The target is the electron transfer flavoprotein small subunit from Bacteria, and the binder is a nanobody. Residue numbers run sequentially along each chain shown, not by an antibody scheme.

Target: MKIIVCIKQVPDTTDIKWTENNTIQREGVESVINPFDVYAIEKALQIKKALDDVEITVLTMGPKQAEDILRKAIALGCDSAVLVSDKKFAGADTYATAKTLSSAIKTKLSDFDLIICGQFAVDGDTAQTGPEIAAQLDIPQITYVKNIDRIEEKSMYAQRELEDGIETVKIDFPSLICVVKNFDNLTRPTINGFKKAQNLEIENLSMENVGLTPEDVGIKGSPTFVSKAFRPLKNREACVFVENSDELLAKIKEFGGIV
Starting binder: QVQLQESGGGLVQAGGSLRLSCAASGTLSRGYRMGWYRQAPGKEREFVATISRAGWANYADSVKGRFTISRDNAKNTVYLQMNSLKPEDTAVYYCAVLRRGRGSLRYDPEYWGQGTQVTVSS

Co-folded model of the target and the binder:
């Protein structure tokens, strides 16, 4: 069985420092695996413990330093890692990100049975990357997955967490699931896992390696209108300036997704 | 053990079209790709196209836009539609079943057909 786990690097925001000018300093903030994606890794590891002949490939899109989270996933027990990285990917929205990851999967990892994603991200963007990947691949998906009941040769049974209860759903491979937080004991890295993580060569896939053009990726590949960043004026630097109230309202609607 | 049977080769004028078929028999793993390779006289066997179980295709640059690979999973059959044929497309066309090794991103042929001749006259 071949499993892909999509993971995202997010800033570790537990350290907040104040400058002499009463501004927030974020220098030296380390990057970590998105905590919801840790549950995706754990679900993949549970499947690997329960079945024979499971390969887990961890996949991320990001800059070169995103290799750090891939090595952390290998240390936990994932088998191989793929970095999707290109300067042209900068400024990608959720659609462009999902298109880029889906193209990498289609060209290099098309023998998968299951993709596992975290349902949410903690970096302030509600990224629907999992559902967008499933749409781009035209494969069935299950969201809000809490537990996996059983795995068969061509399908699986998963439990969804709903407001009014739990639903058991059957899904045929190849498929994608988005997992939610669970109170399971998380797997810890092993000594052999750390050694493998240190020595593993992580293959980098560029825009050309995945068969995309500059128009498909990054800002250019993002159909959503990318507005200027809006920041509090009192805190300092890099403010987004608008010329009038109508322009401000349009930016808020677009940036916040209100329209 | 997998056996591959190609058909649909022949002689065609430049600019013409041919459709190749390849039926696979035996047990295939759930994650295999099927593909086409070709070998011109005095040359090495070269990649033409592959297709995944889900229908995602890859092509050699020399055939992009002219050739289309497709598959019928119920019949374990792969097809190669060859349009706008050129004399340079003259070769023996081989069907293959491809697999990816653990930890590799490369799909390698594991099983081969006997080949079918395609000849494009100028």

Every structure and every effect on binding described here is computed, read from how a structure prediction model scores the interface, and none is measured.

Trial 1 introduces Y107→W in CDR3. The template, meaning the best design so far, is here the starting binder. Its Y107 lies against target K108 and D111 and hydrogen-bonds to S110 and D111, reaching both their backbones and their side chains. The modeled complex suggests that Y107→W, versus the template, greatly loosens binding to the target. The model does not settle on a trustworthy placement, so no new contacts can be read for W107. A likely reason is that tryptophan is bulkier than tyrosine and lacks its hydroxyl, which suits these surroundings poorly. The template keeps Y107.

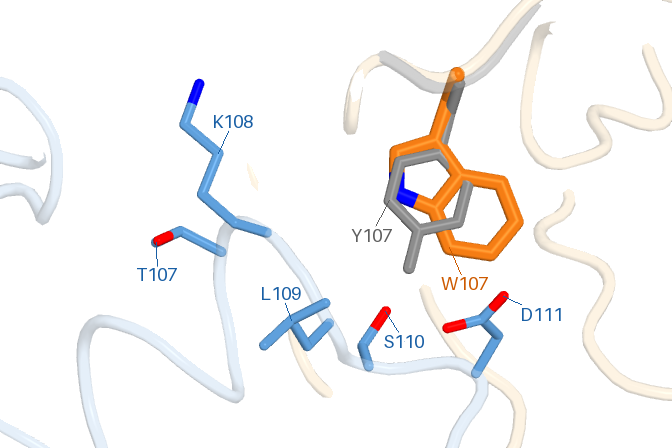
Close-up of Y107→W, with the variant laid onto the earlier design's pose: old side chain gray, new one orange, and target residues T107, K108, L109, S110 and D111 blue. In every panel, a dashed line is a polar contact in that particular model; only those that persist from model to model count as bonds in the text.

Trial 2 introduces R102→V, also in CDR3. In the template, R102 forms a salt bridge with target D79, hydrogen-bonds to the backbone of V54 and rests against E55, although the positive charge of target K48 is also near. Against the template, the R102→V variant is predicted to lose on affinity by a wide margin. The binding pose becomes uncertain, leaving no contacts to describe for V102. Valine has no charge and no hydrogen-bonding group, so it probably cannot replace what arginine does beside acidic D79 and E55. R102 stays.

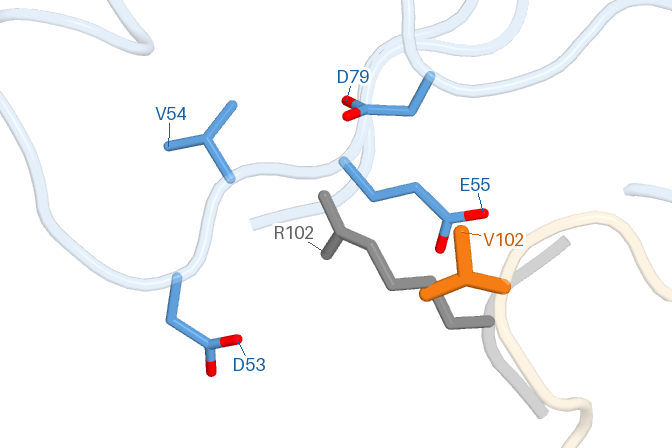
Close-up of R102→V, showing target residues D53, V54, E55 and D79.

Trial 3 combines two mutations, W56→Y in CDR2 and R100→T in CDR3. W56 covers a patch of the target made of K106, S110, F112, L137 and I139. R100 forms a salt bridge with target D111 and packs against it, with the like charge of target K2 close by. When W56→Y and R100→T are introduced into the template, predicted binding to the target is severely weakened. Neither new residue has a position the model is sure of. The pair gives up both a large aromatic surface and a positive charge facing an acid, and the trial cannot say which loss matters more. Both mutations are dropped.

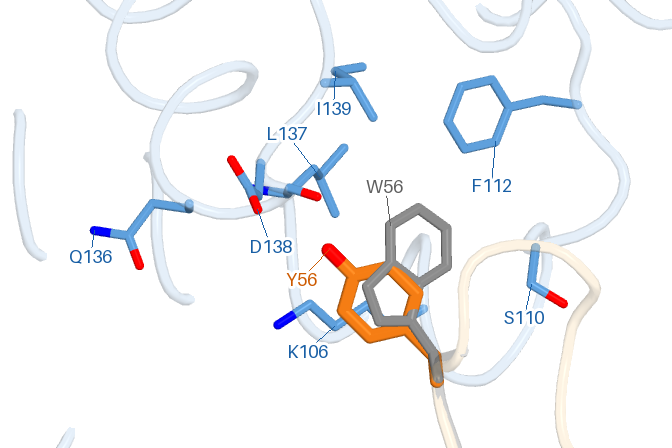
Close-up of W56→Y, with the variant laid onto the earlier design's pose and target residues K106, S110, F112, Q136, L137, D138 and I139 drawn.

Trial 4 introduces R30→S in CDR1. R30 makes a salt bridge with target D113 and hydrogen-bonds to the backbone of target E153. The R30→S variant's predicted affinity probably sinks far below the template. The model gives no reliable placement for S30 against the target. Serine is short and uncharged, so it probably cannot take over the pairing with D113. The template still carries R30.

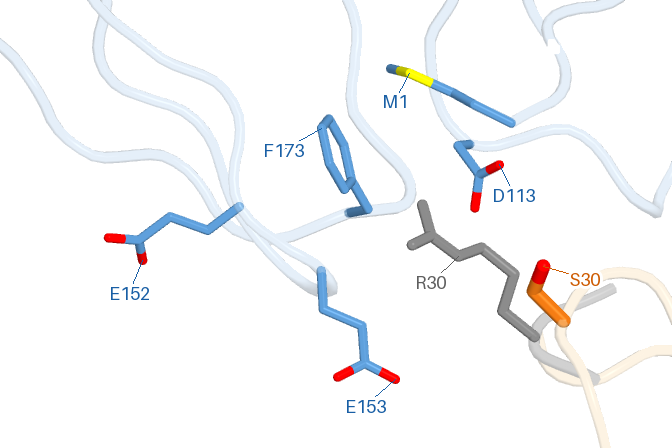
Close-up of R30→S, with the variant laid onto the earlier design's pose and target residues M1, D113, E152, E153 and F173 drawn.

Trial 5 introduces L105→V in CDR3. L105 reaches across target V82, K108, L109, E203 and L205. What is predicted to happen to binding with L105→V is that it goes up, by a clear step. V105 itself keeps only K108 and E203. Nearby, R100 gains a salt bridge with target E55 and packing on L109, while Y107 no longer packs on D111. One inference is that the smaller valine leaves room for R100 to settle between two acids, a gain that could outweigh the lost greasy contacts. The mutation is carried forward, and the template now has V105.

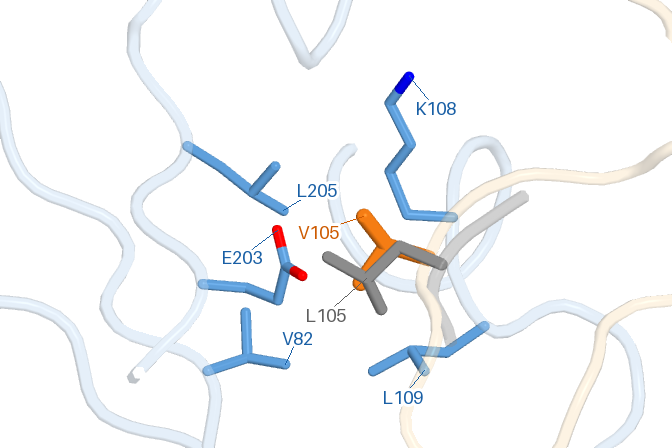
Close-up of L105→V, showing target residues V82, K108, L109, E203 and L205.

Trial 6 combines S52→G in CDR2 and G103→Y in CDR3. S52 only grazes target S110. G103 has no side chain to offer, but its own backbone hydrogen-bonds to target E55. The modeled complex suggests that S52→G with G103→Y, versus the template, loosens binding to the target by a large amount. The pose is lost to uncertainty, and with it any view of how G52 or Y103 would sit. A bulky side chain in place of glycine may disturb the close backbone approach to E55, though the two mutations are not tested apart. Neither is kept.

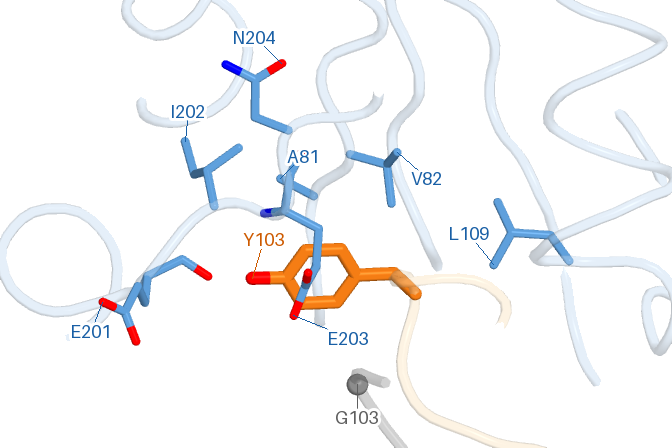
Close-up of G103→Y, with the variant laid onto the earlier design's pose and target residues A81, V82, L109, E201, I202, E203 and N204 drawn.

Trial 7 combines S104→T and Y107→W, both in CDR3. S104 is at the edge of contact with target L109. Y107 packs on target K108 and keeps its hydrogen bonds to S110 and D111. Against the template, the S104→T and Y107→W variant is predicted to win on affinity, and plainly so. W107 now hydrogen-bonds to the backbone of target K108 and packs on D111, T104 brushes E203, and R100 regains packing on D111. Tryptophan brings a broad aromatic face and can still hydrogen-bond, which may suit this spot. Yet the same mutation fares badly in trial 1, so its effect seems to depend on its neighbors; V105 and T104 are both new since then, and no trial separates them. Both mutations join the template.

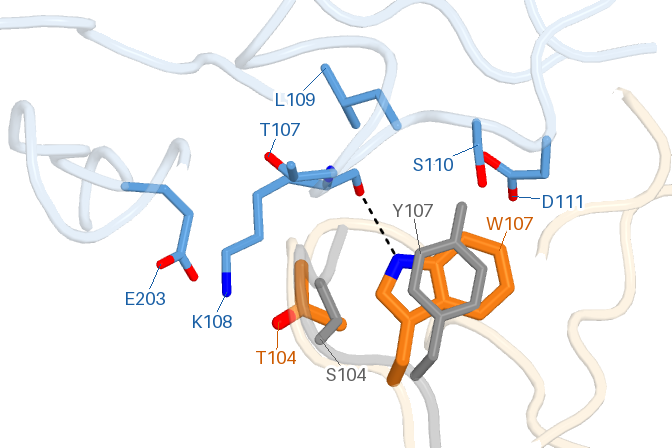
Close-up of Y107→W and S104→T, showing target residues T107, K108, L109, S110, D111 and E203.

Trial 8 combines N58→L in CDR2 and G101→R in CDR3. N58 packs on target T107, while G101 has no lasting contact with the target. When N58→L and G101→R are introduced into the template, predicted binding to the target is clearly improved. L58 still packs on T107, and R101 touches nothing steadily. Elsewhere, R102 gives up its salt bridge with D79. These contacts do not account for the gain. Leucine is more hydrophobic than asparagine and may simply be happier lying against T107, but the share of each mutation is unknown. Both are carried forward.

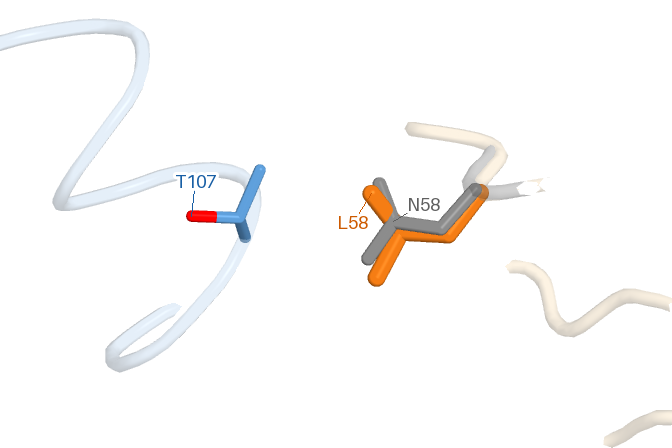
Close-up of N58→L, showing target residue T107.

Trial 9 combines L58→I and R100→N. L58 packs on target T107. R100 forms salt bridges with target E55 and D111 and also packs on L109 and D111. The L58→I and R100→N variant's predicted affinity probably sinks well below the template. Here the model does show the new contacts: I58 stays on T107, N100 hydrogen-bonds to target K2 and packs on D111, and W56 adds I139. Asparagine is neutral, so both salt bridges are gone, which is the likeliest cause of the drop. The template keeps L58 and R100.

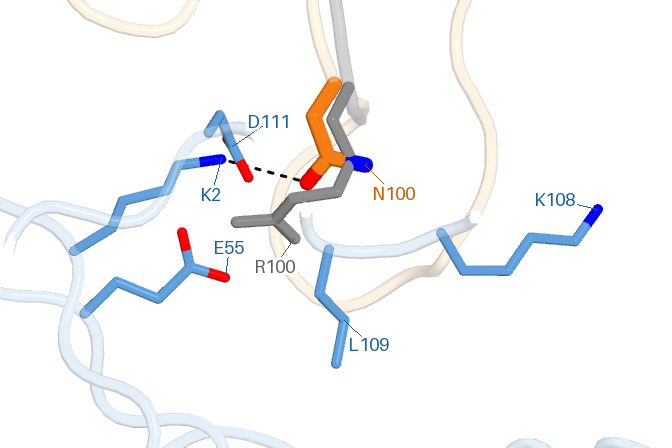
Close-up of R100→N, showing target residues K2, E55, K108, L109 and D111.

Trial 10 combines R100→S and T104→V. R100 holds the same salt bridges to target E55 and D111, and T104 lightly meets target L109 and E203. What is predicted to happen to binding with R100→S and T104→V is that it goes down, and steeply. No dependable arrangement emerges for S100 or V104. The loss of arginine's charge between two acids is again a plausible reason, although T104→V may contribute. The template is unchanged.

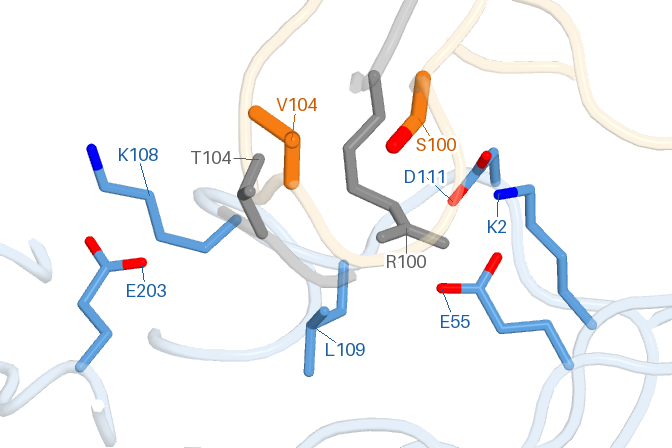
Close-up of R100→S and T104→V, showing target residues K2, E55, K108, L109, D111 and E203.

Trial 11 introduces L28→I in CDR1. L28 has no steady contact with the target. The modeled complex suggests that L28→I, versus the template, does not appreciably change binding to the target. I28 makes no steady contact either. Swapping one hydrophobic side chain for another of the same size, away from the target, plausibly leaves the interface alone. The template keeps L28.

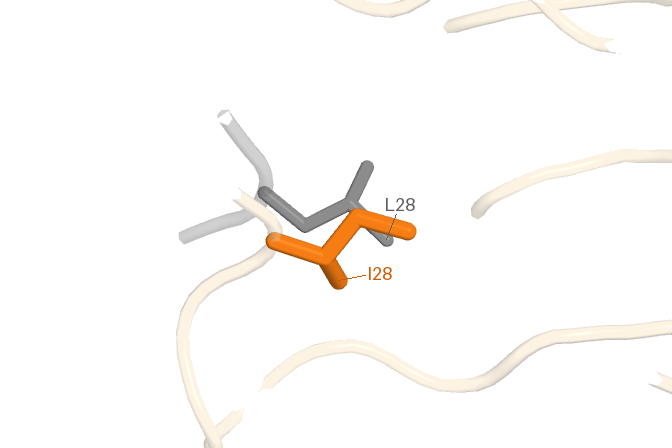
Close-up of L28→I, where no target residue is close enough to be drawn.

Trial 12 introduces W56→E in CDR2. W56 packs on target K106, S110, F112 and L137. Against the template, the W56→E variant is predicted to lose on affinity by a large margin. The model cannot place E56 with confidence. Glutamate is smaller and charged, so it probably cannot cover the hydrophobic F112 and L137 as tryptophan does, even with K106 nearby. W56 remains.

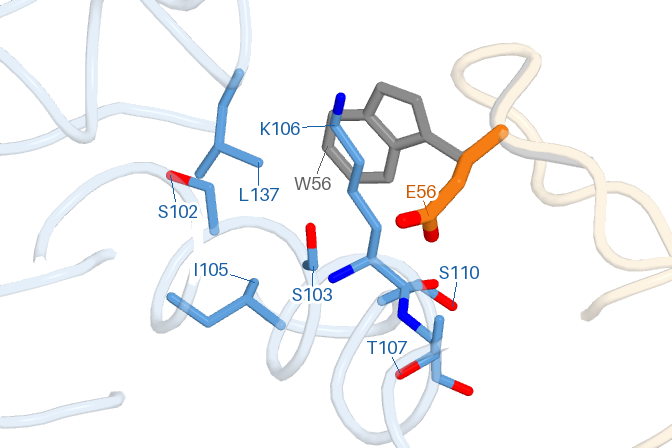
Close-up of W56→E, with the variant laid onto the earlier design's pose and target residues S102, S103, I105, K106, T107, S110 and L137 drawn.

Trial 13 combines R101→P and V105→L in CDR3. R101 has no steady target contact, and V105 packs on target K108 and E203. When R101→P and V105→L are introduced into the template, predicted binding to the target is weakened, clearly but not drastically. L105 recovers V82, L109 and L205 besides K108 and E203, and W56 adds I139. Against that, R33 loses its hydrogen bond to the backbone of K106, and R100 comes near the like charge of K2. Proline stiffens a loop and may hold this one in a less favorable shape, but the leucine could equally be at fault. Neither mutation is kept.

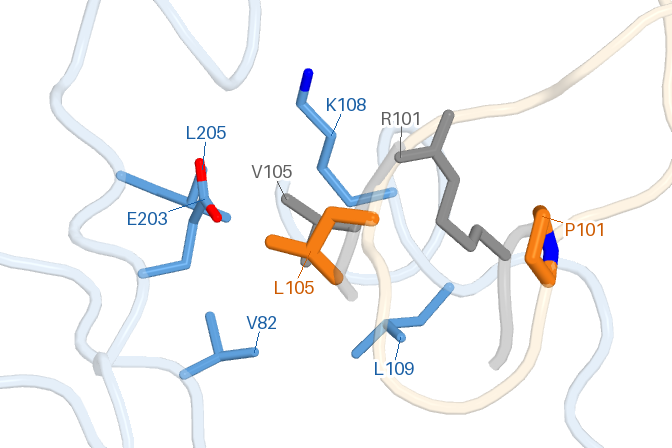
Close-up of V105→L and R101→P, showing target residues V82, K108, L109, E203 and L205.

Trial 14 introduces R100→L on its own. R100 bridges target E55 and D111 and packs on L109 and D111. The R100→L variant's predicted affinity probably sinks far below the template. No firm pose is found for L100. Leucine has bulk but no charge, which suggests that filling the space is not enough beside two acids. R100 stays.

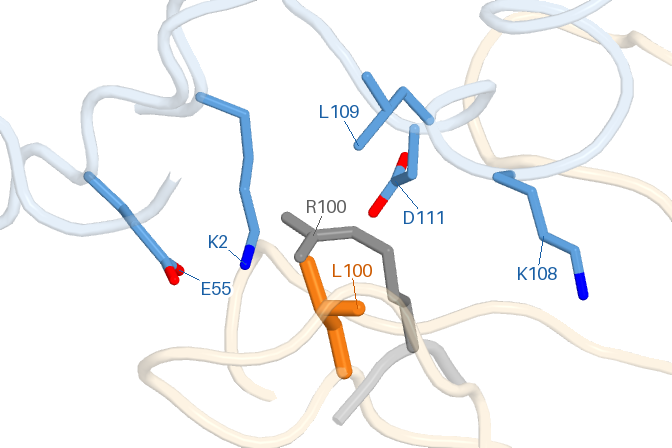
Close-up of R100→L, showing target residues K2, E55, K108, L109 and D111.

Trial 15 combines S52→Q in CDR2 and V105→Y in CDR3. S52 just meets target S110, and V105 packs on target K108 and E203. What is predicted to happen to binding with S52→Q and V105→Y is that it goes down by a large amount. Even so, Q52 hydrogen-bonds to the backbone of S110 and packs on it, Y105 adds L205, R33 hydrogen-bonds to the backbone of T107, and W56 reaches I139. The contacts therefore do not explain the result. Tyrosine may be too large for position 105, but S52→Q is not ruled out as the cause. Both mutations are dropped.

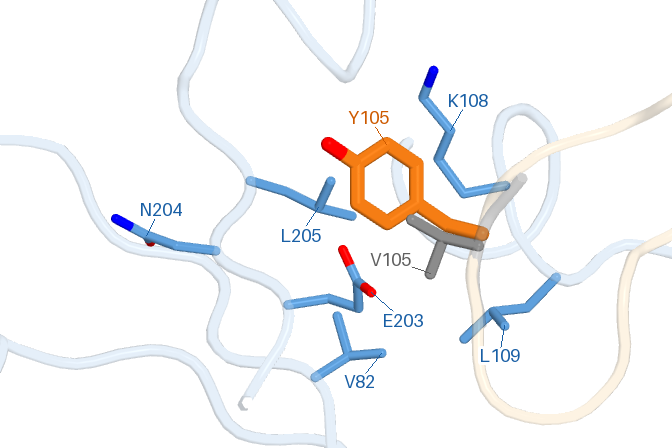
Close-up of V105→Y, showing target residues V82, K108, L109, E203, N204 and L205.

The best design overall is the template set in trial 8. It carries N58→L, G101→R, S104→T, L105→V and Y107→W, and is predicted to bind far better than the starting binder.

Final binder: QVQLQESGGGLVQAGGSLRLSCAASGTLSRGYRMGWYRQAPGKEREFVATISRAGWALYADSVKGRFTISRDNAKNTVYLQMNSLKPEDTAVYYCAVLRRRRGTVRWDPEYWGQGTQVTVSS

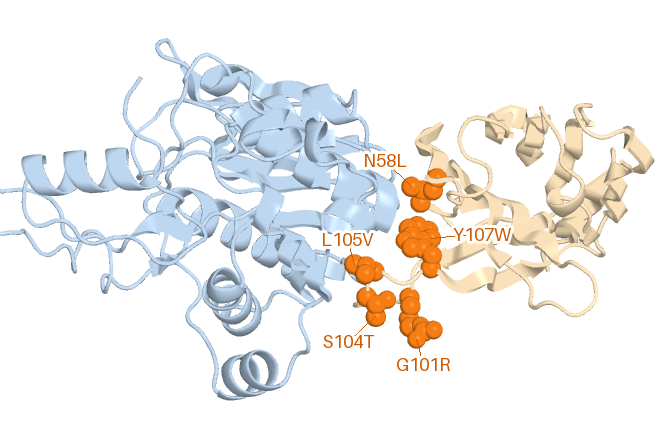
The whole final complex, with the target pale blue, the binder pale orange, and the side chains that differ from the start shown as orange spheres.

For this target, the predictions favor a binder that meets its acidic residues with arginines. R100 faces E55 and D111, and every neutral replacement tried there falls far behind, including leucine on its own. R30, which pairs with D113, and R102, which sits by D53 and E55 in the final model, each have one replacement tested alone, with the same result.

The predictions also favor a large aromatic at position 56, over K106, S110, F112 and L137. Glutamate fails there alone; tyrosine fails only alongside a change at R100, so its own effect is open. At 107, tryptophan looks good once V105 and T104 are present, but not in the starting binder.

Position 105 seems to want a compact hydrophobic side chain. Valine beats leucine when tested alone, while the later leucine and tyrosine trials each include a second mutation. Leucine at 58 is a reasonable choice against T107, with its benefit still tied to G101→R. Glycine at 103 is best left alone, since its backbone meets E55, though the one trial there also changes S52.

What to avoid, on these predictions, is removing an arginine that faces an acid, putting a charge in place of W56, or adding bulk at 105 merely to touch more of the target. More contacts do not reliably mean stronger predicted binding here.